The target is a DUF4404 domain-containing protein from a Chthoniobacterales bacterium.

Target sequence: MRSIRRTEARSPTTMIEDRIEVIESTLVQAQNIPGDRKAELLKLVAELRSEVRKLAETHRDEASSIASFAEVSAHEVSRSQKNTQLAETALHGLHLSVQGLEESHPVIVGIVNRFATALSNMGL

Starting nanobody, numbered sequentially along the chain: EVQLVESGGGVVQPGGSLRLSCVASRIITDDDFMAWYRQTPGNQRDWLATIISRDLILYADSVKGRFTVSRDNAKNTVYLQMNSLRPEDTALYYCRDTDYDYWGQGTLVTVSS

Backbone model:
Amino acid sequence: MRSIRRTEARSPTTMIEDRIEVIESTLVQAQNIPGDRKAELLKLVAELRSEVRKLAETHRDEASSIASFAEVSAHEVSRSQKNTQLAETALHGLHLSVQGLEESHPVIVGIVNRFATALSNMGL
Amino acid sequence: EVQLVESGGGVVQPGGSLRLSCVASRIITDDDFMAWYRQTPGNQRDWLATIISRDLILYADSVKGRFTVSRDNAKNTVYLQMNSLRPEDTALYYCRDTDYDYWGQGTLVTVSS
């Protein structure tokens, strides 16, 4: 049974924020990530949250795709029984999610690429 | 330019305690990632702890349970409380502003029997 902790209606922006929150909690709870690496990843998540929120104002579908692939990527990289093919597929999707934004939104492209690289270095 | 000034280092006996301070020249908020490192001669800097947004603090296994990080935003200061000190804790201790990758000059802690 779920008691009311939050009564806000779900919106596209709230769904994106929910995904970012899941990414944060996934990385915080991961037992296979060294503490210094975990701090680095959480810093990139904070940057991602800020830039995805801004992108969502004008490019909602792109922002939603970025958040979705980032969430799956964090999950697949941090799980104890890794599926390498799923992790690689998720990271590839994350890279594709910023294709076409390189000239118009270079900051979020840079953050997404650094986040994907940092996740990839965790054991793929 | 951000300046970080560590202080509170000194000589202490094994089993003793010491509190280090890191004062920043910029406003520090709960959203700022601040970290502590230490270095012995001839070695790379070792990560000790990072204080993260929303009061999440990560510790290296070697210091977990002995060291505690806290912050006082009113003073733009981050603290490292070191308890149960051992001779291997002898090092130059650094504060790091991870947002801008700035480092202090360090404060020396010597734990001698």
């Amino acid at each position: 049974m779920r008691s009311i902790r939050r009564t806000e209606a779900r919106s596209p922006t709230t769904m994106i924020e929910d995904r970012i929150e899941v990414i944060e909690s996934t990385l915080v709870q991961a037992q296979n990530i060294p503490g210094d690496r975990k701090a680095e990843l959480l810093k990139l998540v904070a940057e991602l949250r800020s830039e995805v929120r801004k992108l969502a104002e004008t490019h909602r579908d792109e922002a939603s795709s970025i958040a979705s692939f980032a969430e799956v990527s964090a999950h697949e990289v941090s799980r104890s029984q890794k599926n390498t093919q799923l992790a690689e597929t998720a990271l590839h999707g994350l890279h594709l999610s910023v294709q076409g934004l390189e000239e118009s939104h270079p900051v979020i492209v840079g953050i997404v690429n650094r986040f994907a690289t940092a996740l990839s270095n965790m054991g793929l | 330019e951000v300046q970080l000034v560590e202080s509170g280092g000194g000589v202490v006996q094994p089993g003793g305690s010491l509190r280090l301070s890191c004062v920043a020249s910029r406003i520090i908020t709960d959203d700022d990632f601040m970290a502590w490192y230490r270095q012995t001669p001839g070695n790379q800097r070792d990560w000790l702890a990072t204080i993260i947004s929303r009061d999440l603090i990560l510790y290296a296994d070697s210091v977990k349970g002995r060291f505690t990080v806290s912050r006082d935003n009113a003073k733009n200061t981050v603290y490292l409380q070191m308890n149960s000190l051992r001779p291997e804790d002898t090092a130059l201790y650094y504060c790091r502003d991870t947002d801008y990758d700035y480092w202090g000059q360090g404060t020396l802690v010597t734990v001698s029997s």

Every structure and outcome here is a computational prediction, and none has been confirmed by experiment.

The first variant pairs I52V in the binder's CDR2 loop with T98M in CDR3. The starting design has no reliable pose, so neither old residue has contacts to assign. Following these substitutions, the binder is predicted to bind more strongly. Val52 grazes the target's Leu42, while Met98 rests against its Ala39 and Glu40. Both offer nonpolar surface to a target helix, though their contributions can't be separated. The pair becomes the baseline.

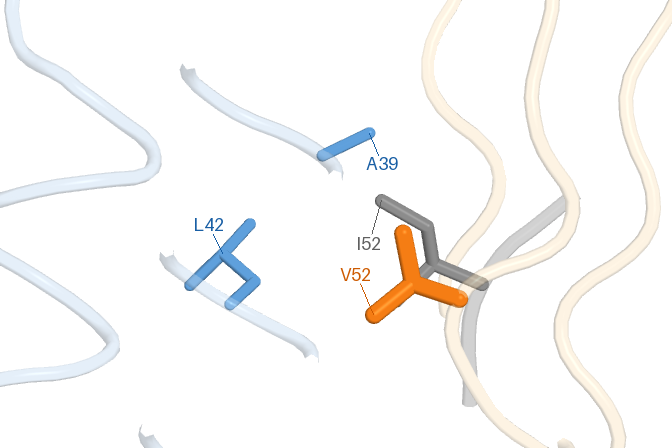
I52V near the target's Ala39 and Leu42, with the old side chain in gray, the new one in orange and target residues in blue. Each close-up shows one of several predicted models, with close polar atoms joined by dashes; the text goes by what most predictions agree on, which may be fewer bonds.

I28D puts a negative charge in CDR1, where Ile28 has no consistent contact with the target. The predicted binding verdict is an improvement. Asp28 has no lasting contact either, but the interface shifts. The binder's Phe33 leaves Leu42 for Ala39 and Glu40, and its framework Tyr37 gains a hydrogen bond to Asp36. Its Arg96 loses a salt bridge to Glu40, and Met98 lets go of Ala39. The benefit seems indirect, perhaps through the loop's shape, and I28D carries forward.

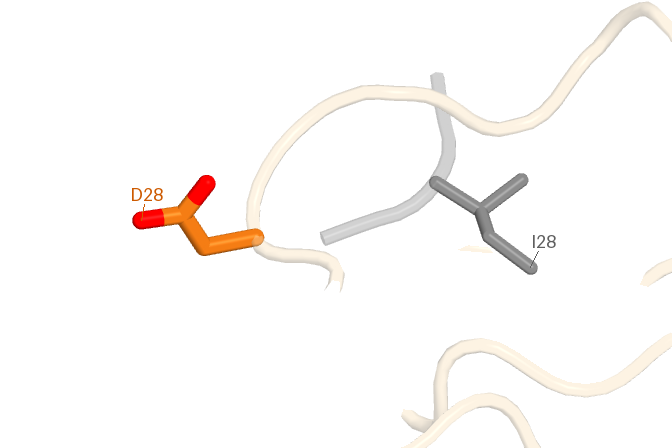
I28D, with the old binder laid onto the new pose and no target residue close enough to draw.

Next come L58W in CDR2 and D99A in CDR3. Leu58 lies against the target's Lys38, Ala39 and Leu42, and Asp99 just brushes Lys43. The computed effect on binding is strongly unfavorable, and the variant has no dependable pose. Tryptophan may be too bulky for the leucine's place, while alanine removes a negative charge near a lysine. Either could be responsible, and neither is kept.

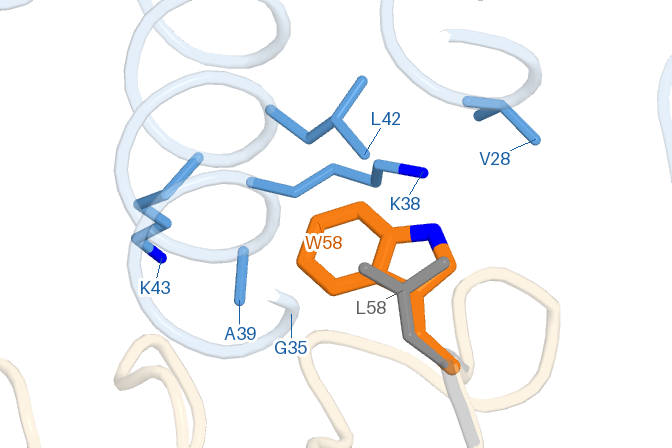
L58W laid onto the earlier design's pose, near target residues including Lys38, Ala39 and Leu42.

R96Y replaces a CDR3 arginine that lightly touches the target's Asp36 and Glu40. Against the baseline, this variant loses heavily on predicted affinity. It can no longer be placed on the target with confidence. A positive charge facing acidic residues plausibly matters more than such light contact suggests, and a neutral ring cannot supply it. Arg96 stays.

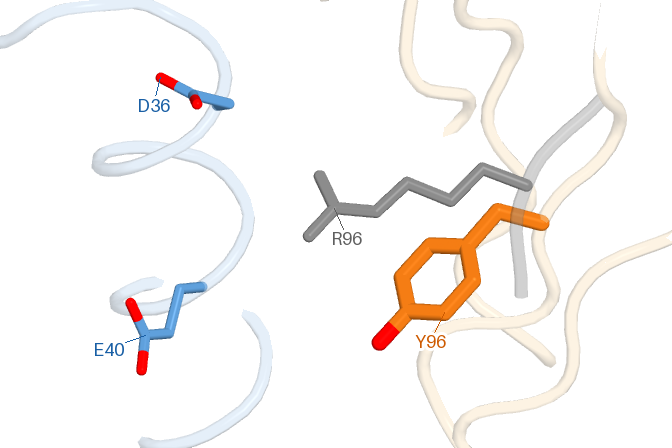
R96Y beside the target's Asp36 and Glu40.

V52Y and M98K revisit the positions changed at the outset. In the current baseline, Val52 nestles against the target's Ala39, Leu42 and Lys43, and Met98 against Asp36 and Glu40. With both substitutions, the binder is expected to bind far more weakly, and no clear pose emerges. Lysine looks like a natural partner for those acidic residues, but it gives up methionine's nonpolar tip, and tyrosine may overfill the space that valine occupies. The cause could lie with either, and both are dropped.

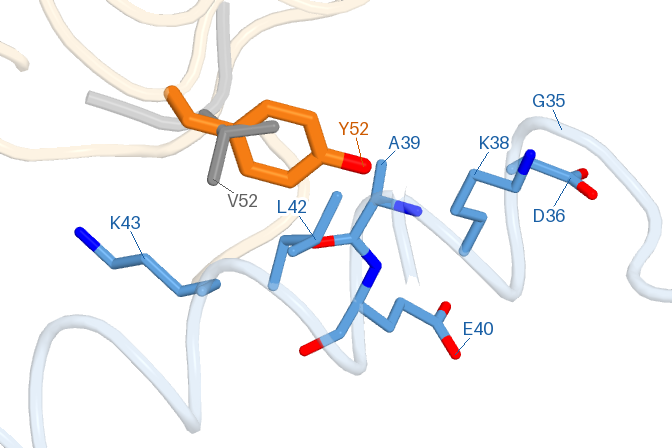
V52Y laid onto the earlier design's pose, near target residues including Ala39, Leu42 and Lys43.

F33D in CDR1 arrives together with D99W in CDR3. Phe33 covers the target's Ala39, Glu40 and Lys43, while Asp99 sits at the edge of Lys43. The verdict on modelled binding is much worse, with no settled pose. Aspartate trades a broad ring for a small charged group near Glu40, and tryptophan swaps a possible charge partner of Lys43 for bulk. This variant alone can't tell those effects apart, and the baseline stands.

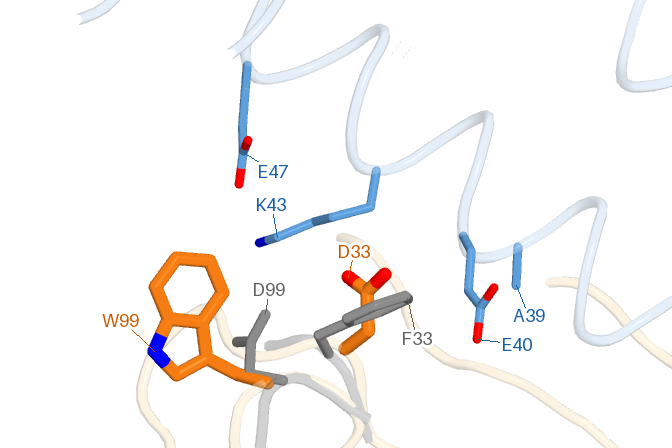
F33D and D99W laid onto the earlier design's pose, with the target's Ala39, Glu40, Lys43 and Glu47.

Another pairing is F33W with L56P. The binder's Phe33 again starts on Ala39, Glu40 and Lys43, and Leu56 in CDR2 leans on the target's Leu42. The predicted effect is very unfavorable for binding, and the pose becomes uncertain. Tryptophan stays aromatic but needs more room. Proline removes a leucine-to-leucine contact and restricts the loop's backbone. Either might disturb the fit, so neither is shown to be the cause, and the pair is set aside.

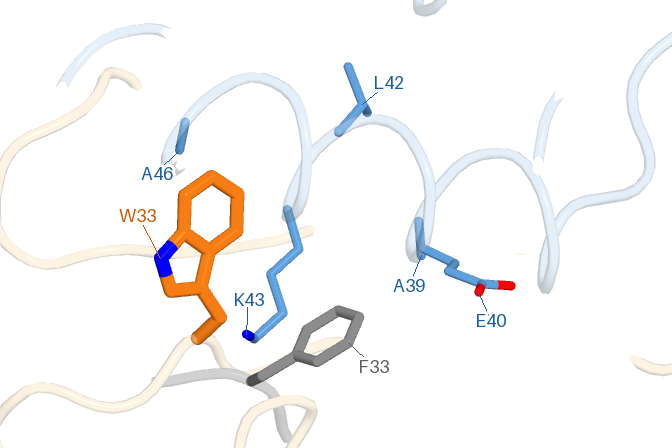
F33W near the target's Ala39, Glu40, Leu42, Lys43 and Ala46.

T50I alters a CDR2 threonine that sits against the target's Ala39. Compared with the baseline, the variant falls far behind on predicted affinity and has no trustworthy pose. A greasier side chain might seem a good match for alanine, but isoleucine gives up threonine's hydroxyl. One reading is that this spot, which is also near the target's Asp36, prefers a polar group. Thr50 remains.

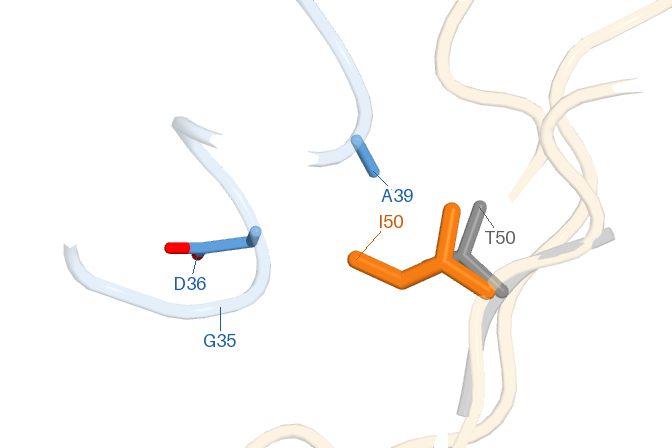
T50I laid onto the earlier design's pose, with the target's Gly35, Asp36 and Ala39.

T50L changes the same threonine on the target's Ala39, this time alongside D55F, at a CDR2 aspartate with no regular target contact. After these substitutions, predicted binding is much weaker, and the binder finds no convincing placement. The result fits a dislike of purely nonpolar side chains at position 50. However, a possibly exposed phenylalanine at 55 could do harm of its own. Both are discarded.

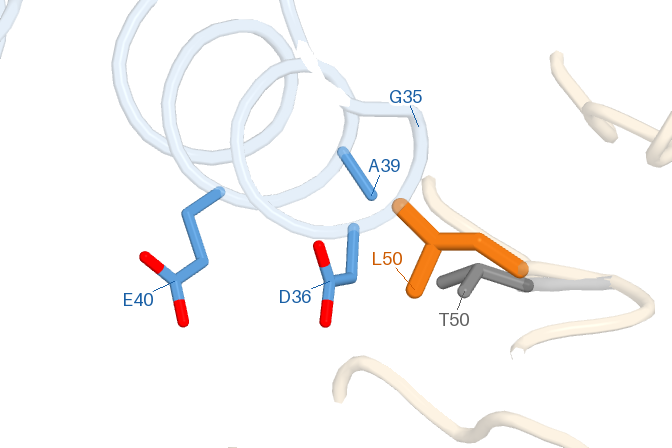
T50L laid onto the earlier design's pose, with the target's Gly35, Asp36, Ala39 and Glu40.

L58F changes only the binder leucine that lies across the target's Lys38, Ala39 and Leu42. The computed binding verdict is sharply worse, and no reliable pose remains. Phenylalanine is hydrophobic too, so shape is the likelier problem: a rigid, flat ring may not fit where a branched leucine does. That would also agree with the earlier variant containing L58W. Leu58 is retained.

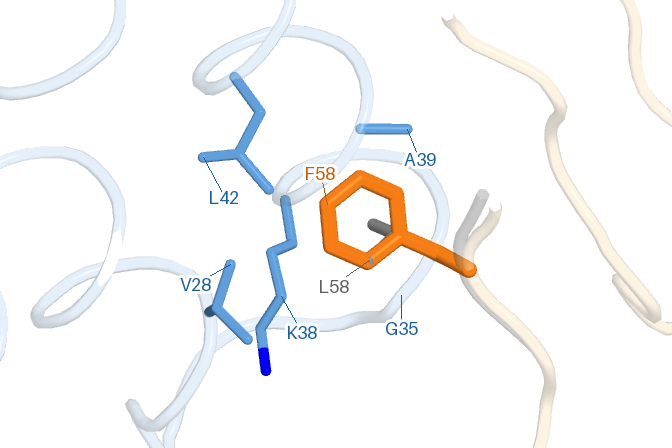
L58F laid onto the earlier design's pose, with the target's Val28, Gly35, Lys38, Ala39 and Leu42.

D31S removes a negative charge from CDR1, at an aspartate that makes no persistent contact with the target. The effect on predicted binding is favorable. Ser31 has no persistent contact either, so the contacts don't explain the gain. Easing repulsion within an acidic loop is one possibility. D31S joins the baseline.

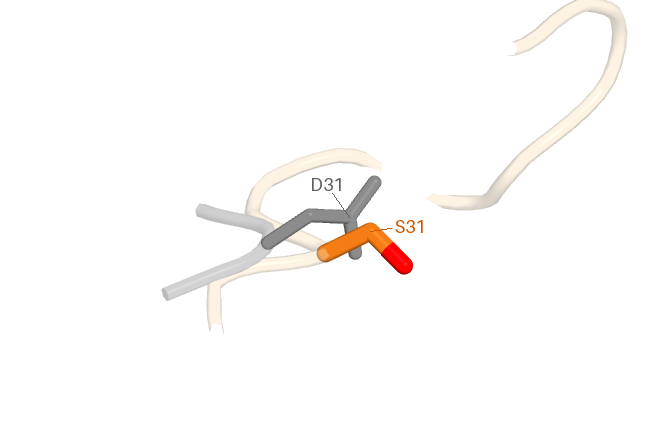
D31S, with no target residue near enough to be shown.

F33M puts a flexible, nonpolar chain in place of the binder's ring on Ala39, Glu40 and Lys43. Against the baseline, it loses by a wide margin on predicted affinity. Yet Met33 touches the same target residues, and Lys43 even gains a backbone hydrogen bond from the binder's Ser31 and a salt bridge with its Asp99. These contacts don't account for the loss. Phenylalanine's flat, rigid face may provide a fit that methionine cannot, and Phe33 stays.

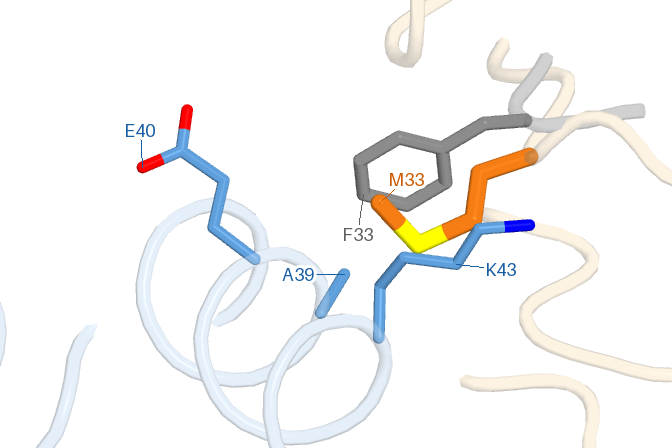
F33M with the target's Ala39, Glu40 and Lys43.

F33Q offers a polar, uncharged side chain where Phe33 meets the target's Ala39, Glu40 and Lys43. With this substitution, the binder is predicted to bind far more weakly, and its pose is unresolved. Glutamine could in principle hydrogen bond to the charged residues. The patch more probably needs a ring covering the alanine and the nonpolar stems of its neighbors. The baseline is unchanged.

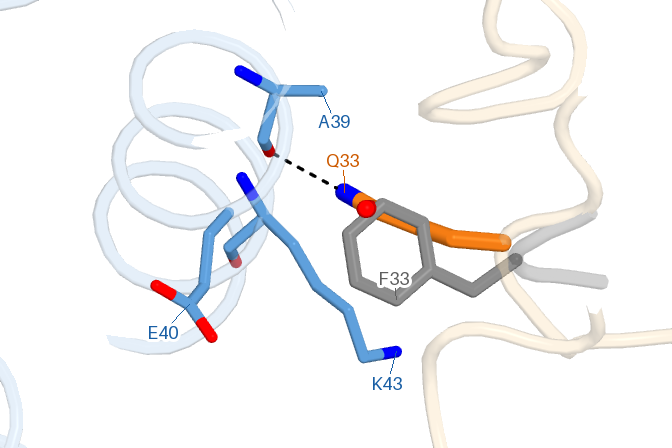
F33Q beside the target's Ala39, Glu40 and Lys43.

T50N and S53T both fall in CDR2, where Thr50 rests on the target's Ala39 and Ser53 has no stable contact. In the prediction, the binding verdict is better. Asn50 keeps the contact with Ala39, and Thr53 just reaches the target's Ala46. Asparagine is close to leucine in size but polar, which supports the idea that polarity matters at position 50. Threonine's extra methyl group may help at the rim. Neither can take the credit alone, and both enter the baseline.

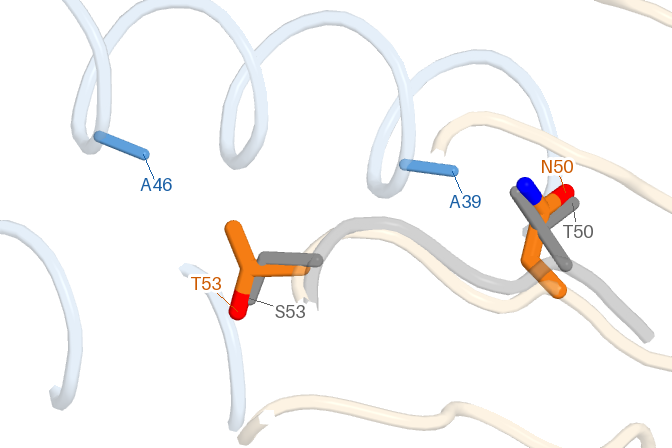
T50N and S53T with the target's Ala39 and Ala46.

F33D now appears by itself, replacing the binder phenylalanine that spans Ala39, Glu40 and Lys43. Its modelled effect on binding is strongly unfavorable, leaving no credible pose. In this baseline, then, the aspartate does the damage without any help from D99W. Losing the ring and putting a negative charge near the target's Glu40 probably outweigh any attraction to Lys43. Phe33 is kept.

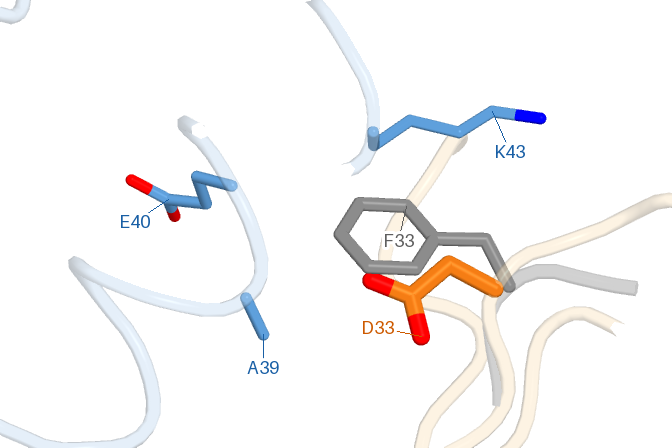
F33D laid onto the earlier design's pose, with the target's Ala39, Glu40 and Lys43.

T53Q lengthens the CDR2 residue that skims the target's Ala46. Set against the baseline, the variant loses badly on predicted affinity. Gln53 holds no consistent contact with the target. So faint a touch hardly explains so large a drop, and it may be that a compact residue here helps the loop keep its shape. Thr53 remains.

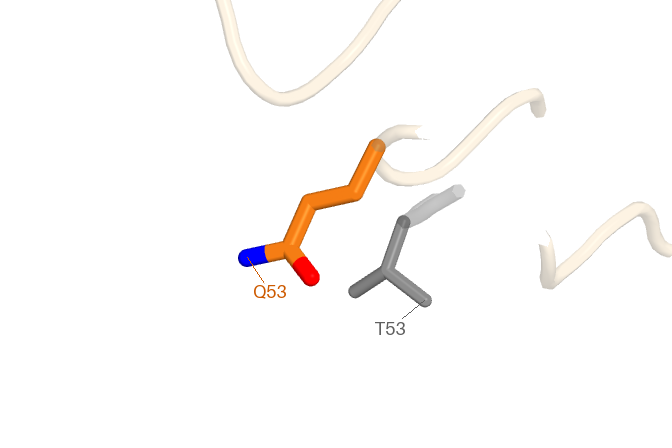
T53Q, with the old binder laid onto the new pose and no target residue within drawing range.

The best design overall carries I28D, D31S, T50N, I52V, S53T and T98M. It has a confidently modelled interface and is predicted to bind far better than the starting nanobody.

Final sequence: EVQLVESGGGVVQPGGSLRLSCVASRIDTDSDFMAWYRQTPGNQRDWLANIVTRDLILYADSVKGRFTVSRDNAKNTVYLQMNSLRPEDTALYYCRDMDYDYWGQGTLVTVSS

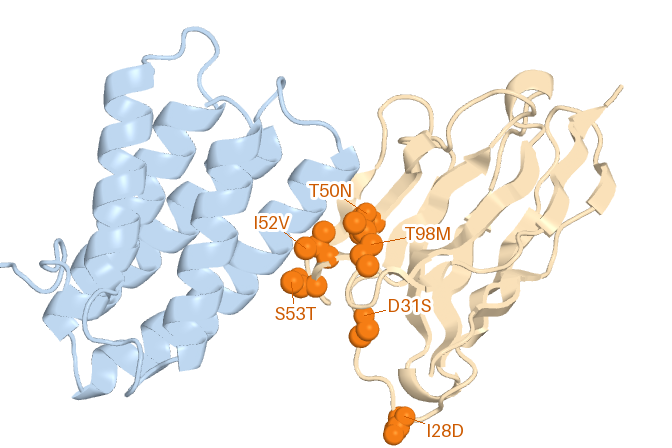
The final complex, with the target in pale blue, the binder in pale orange and the side chains that differ from the start as orange spheres.

What the predictions favor on this target is a close fit along the helical stretch from Gly35 to Lys43, centered on Ala39 and Leu42. On the binder, position 33 does best as phenylalanine, lying over Ala39, Glu40 and Lys43. Modestly sized aliphatic side chains suit the patch around Leu42: Val52, Leu56 and Leu58. Position 50, against Ala39, appears to need a small polar residue such as asparagine or threonine. Met98 lies against Glu40, and Arg96 is worth keeping near the target's acidic residues. The framework contributes Trp47 on Gly35 and Asp36, and Tyr37 with a hydrogen bond to Asp36, though neither binder residue was varied.

Away from that core, the predictions favor Asp28, Ser31 and a compact residue at 53, so positions with little or no direct contact matter too. They argue against replacing Phe33, putting an aromatic ring at 58 or 96, making 50 purely hydrophobic, or placing glutamine at 53. Tyrosine at 52, phenylalanine at 55, proline at 56, lysine at 98 and the loss of Asp99 are also suspect, but each appears only alongside another substitution.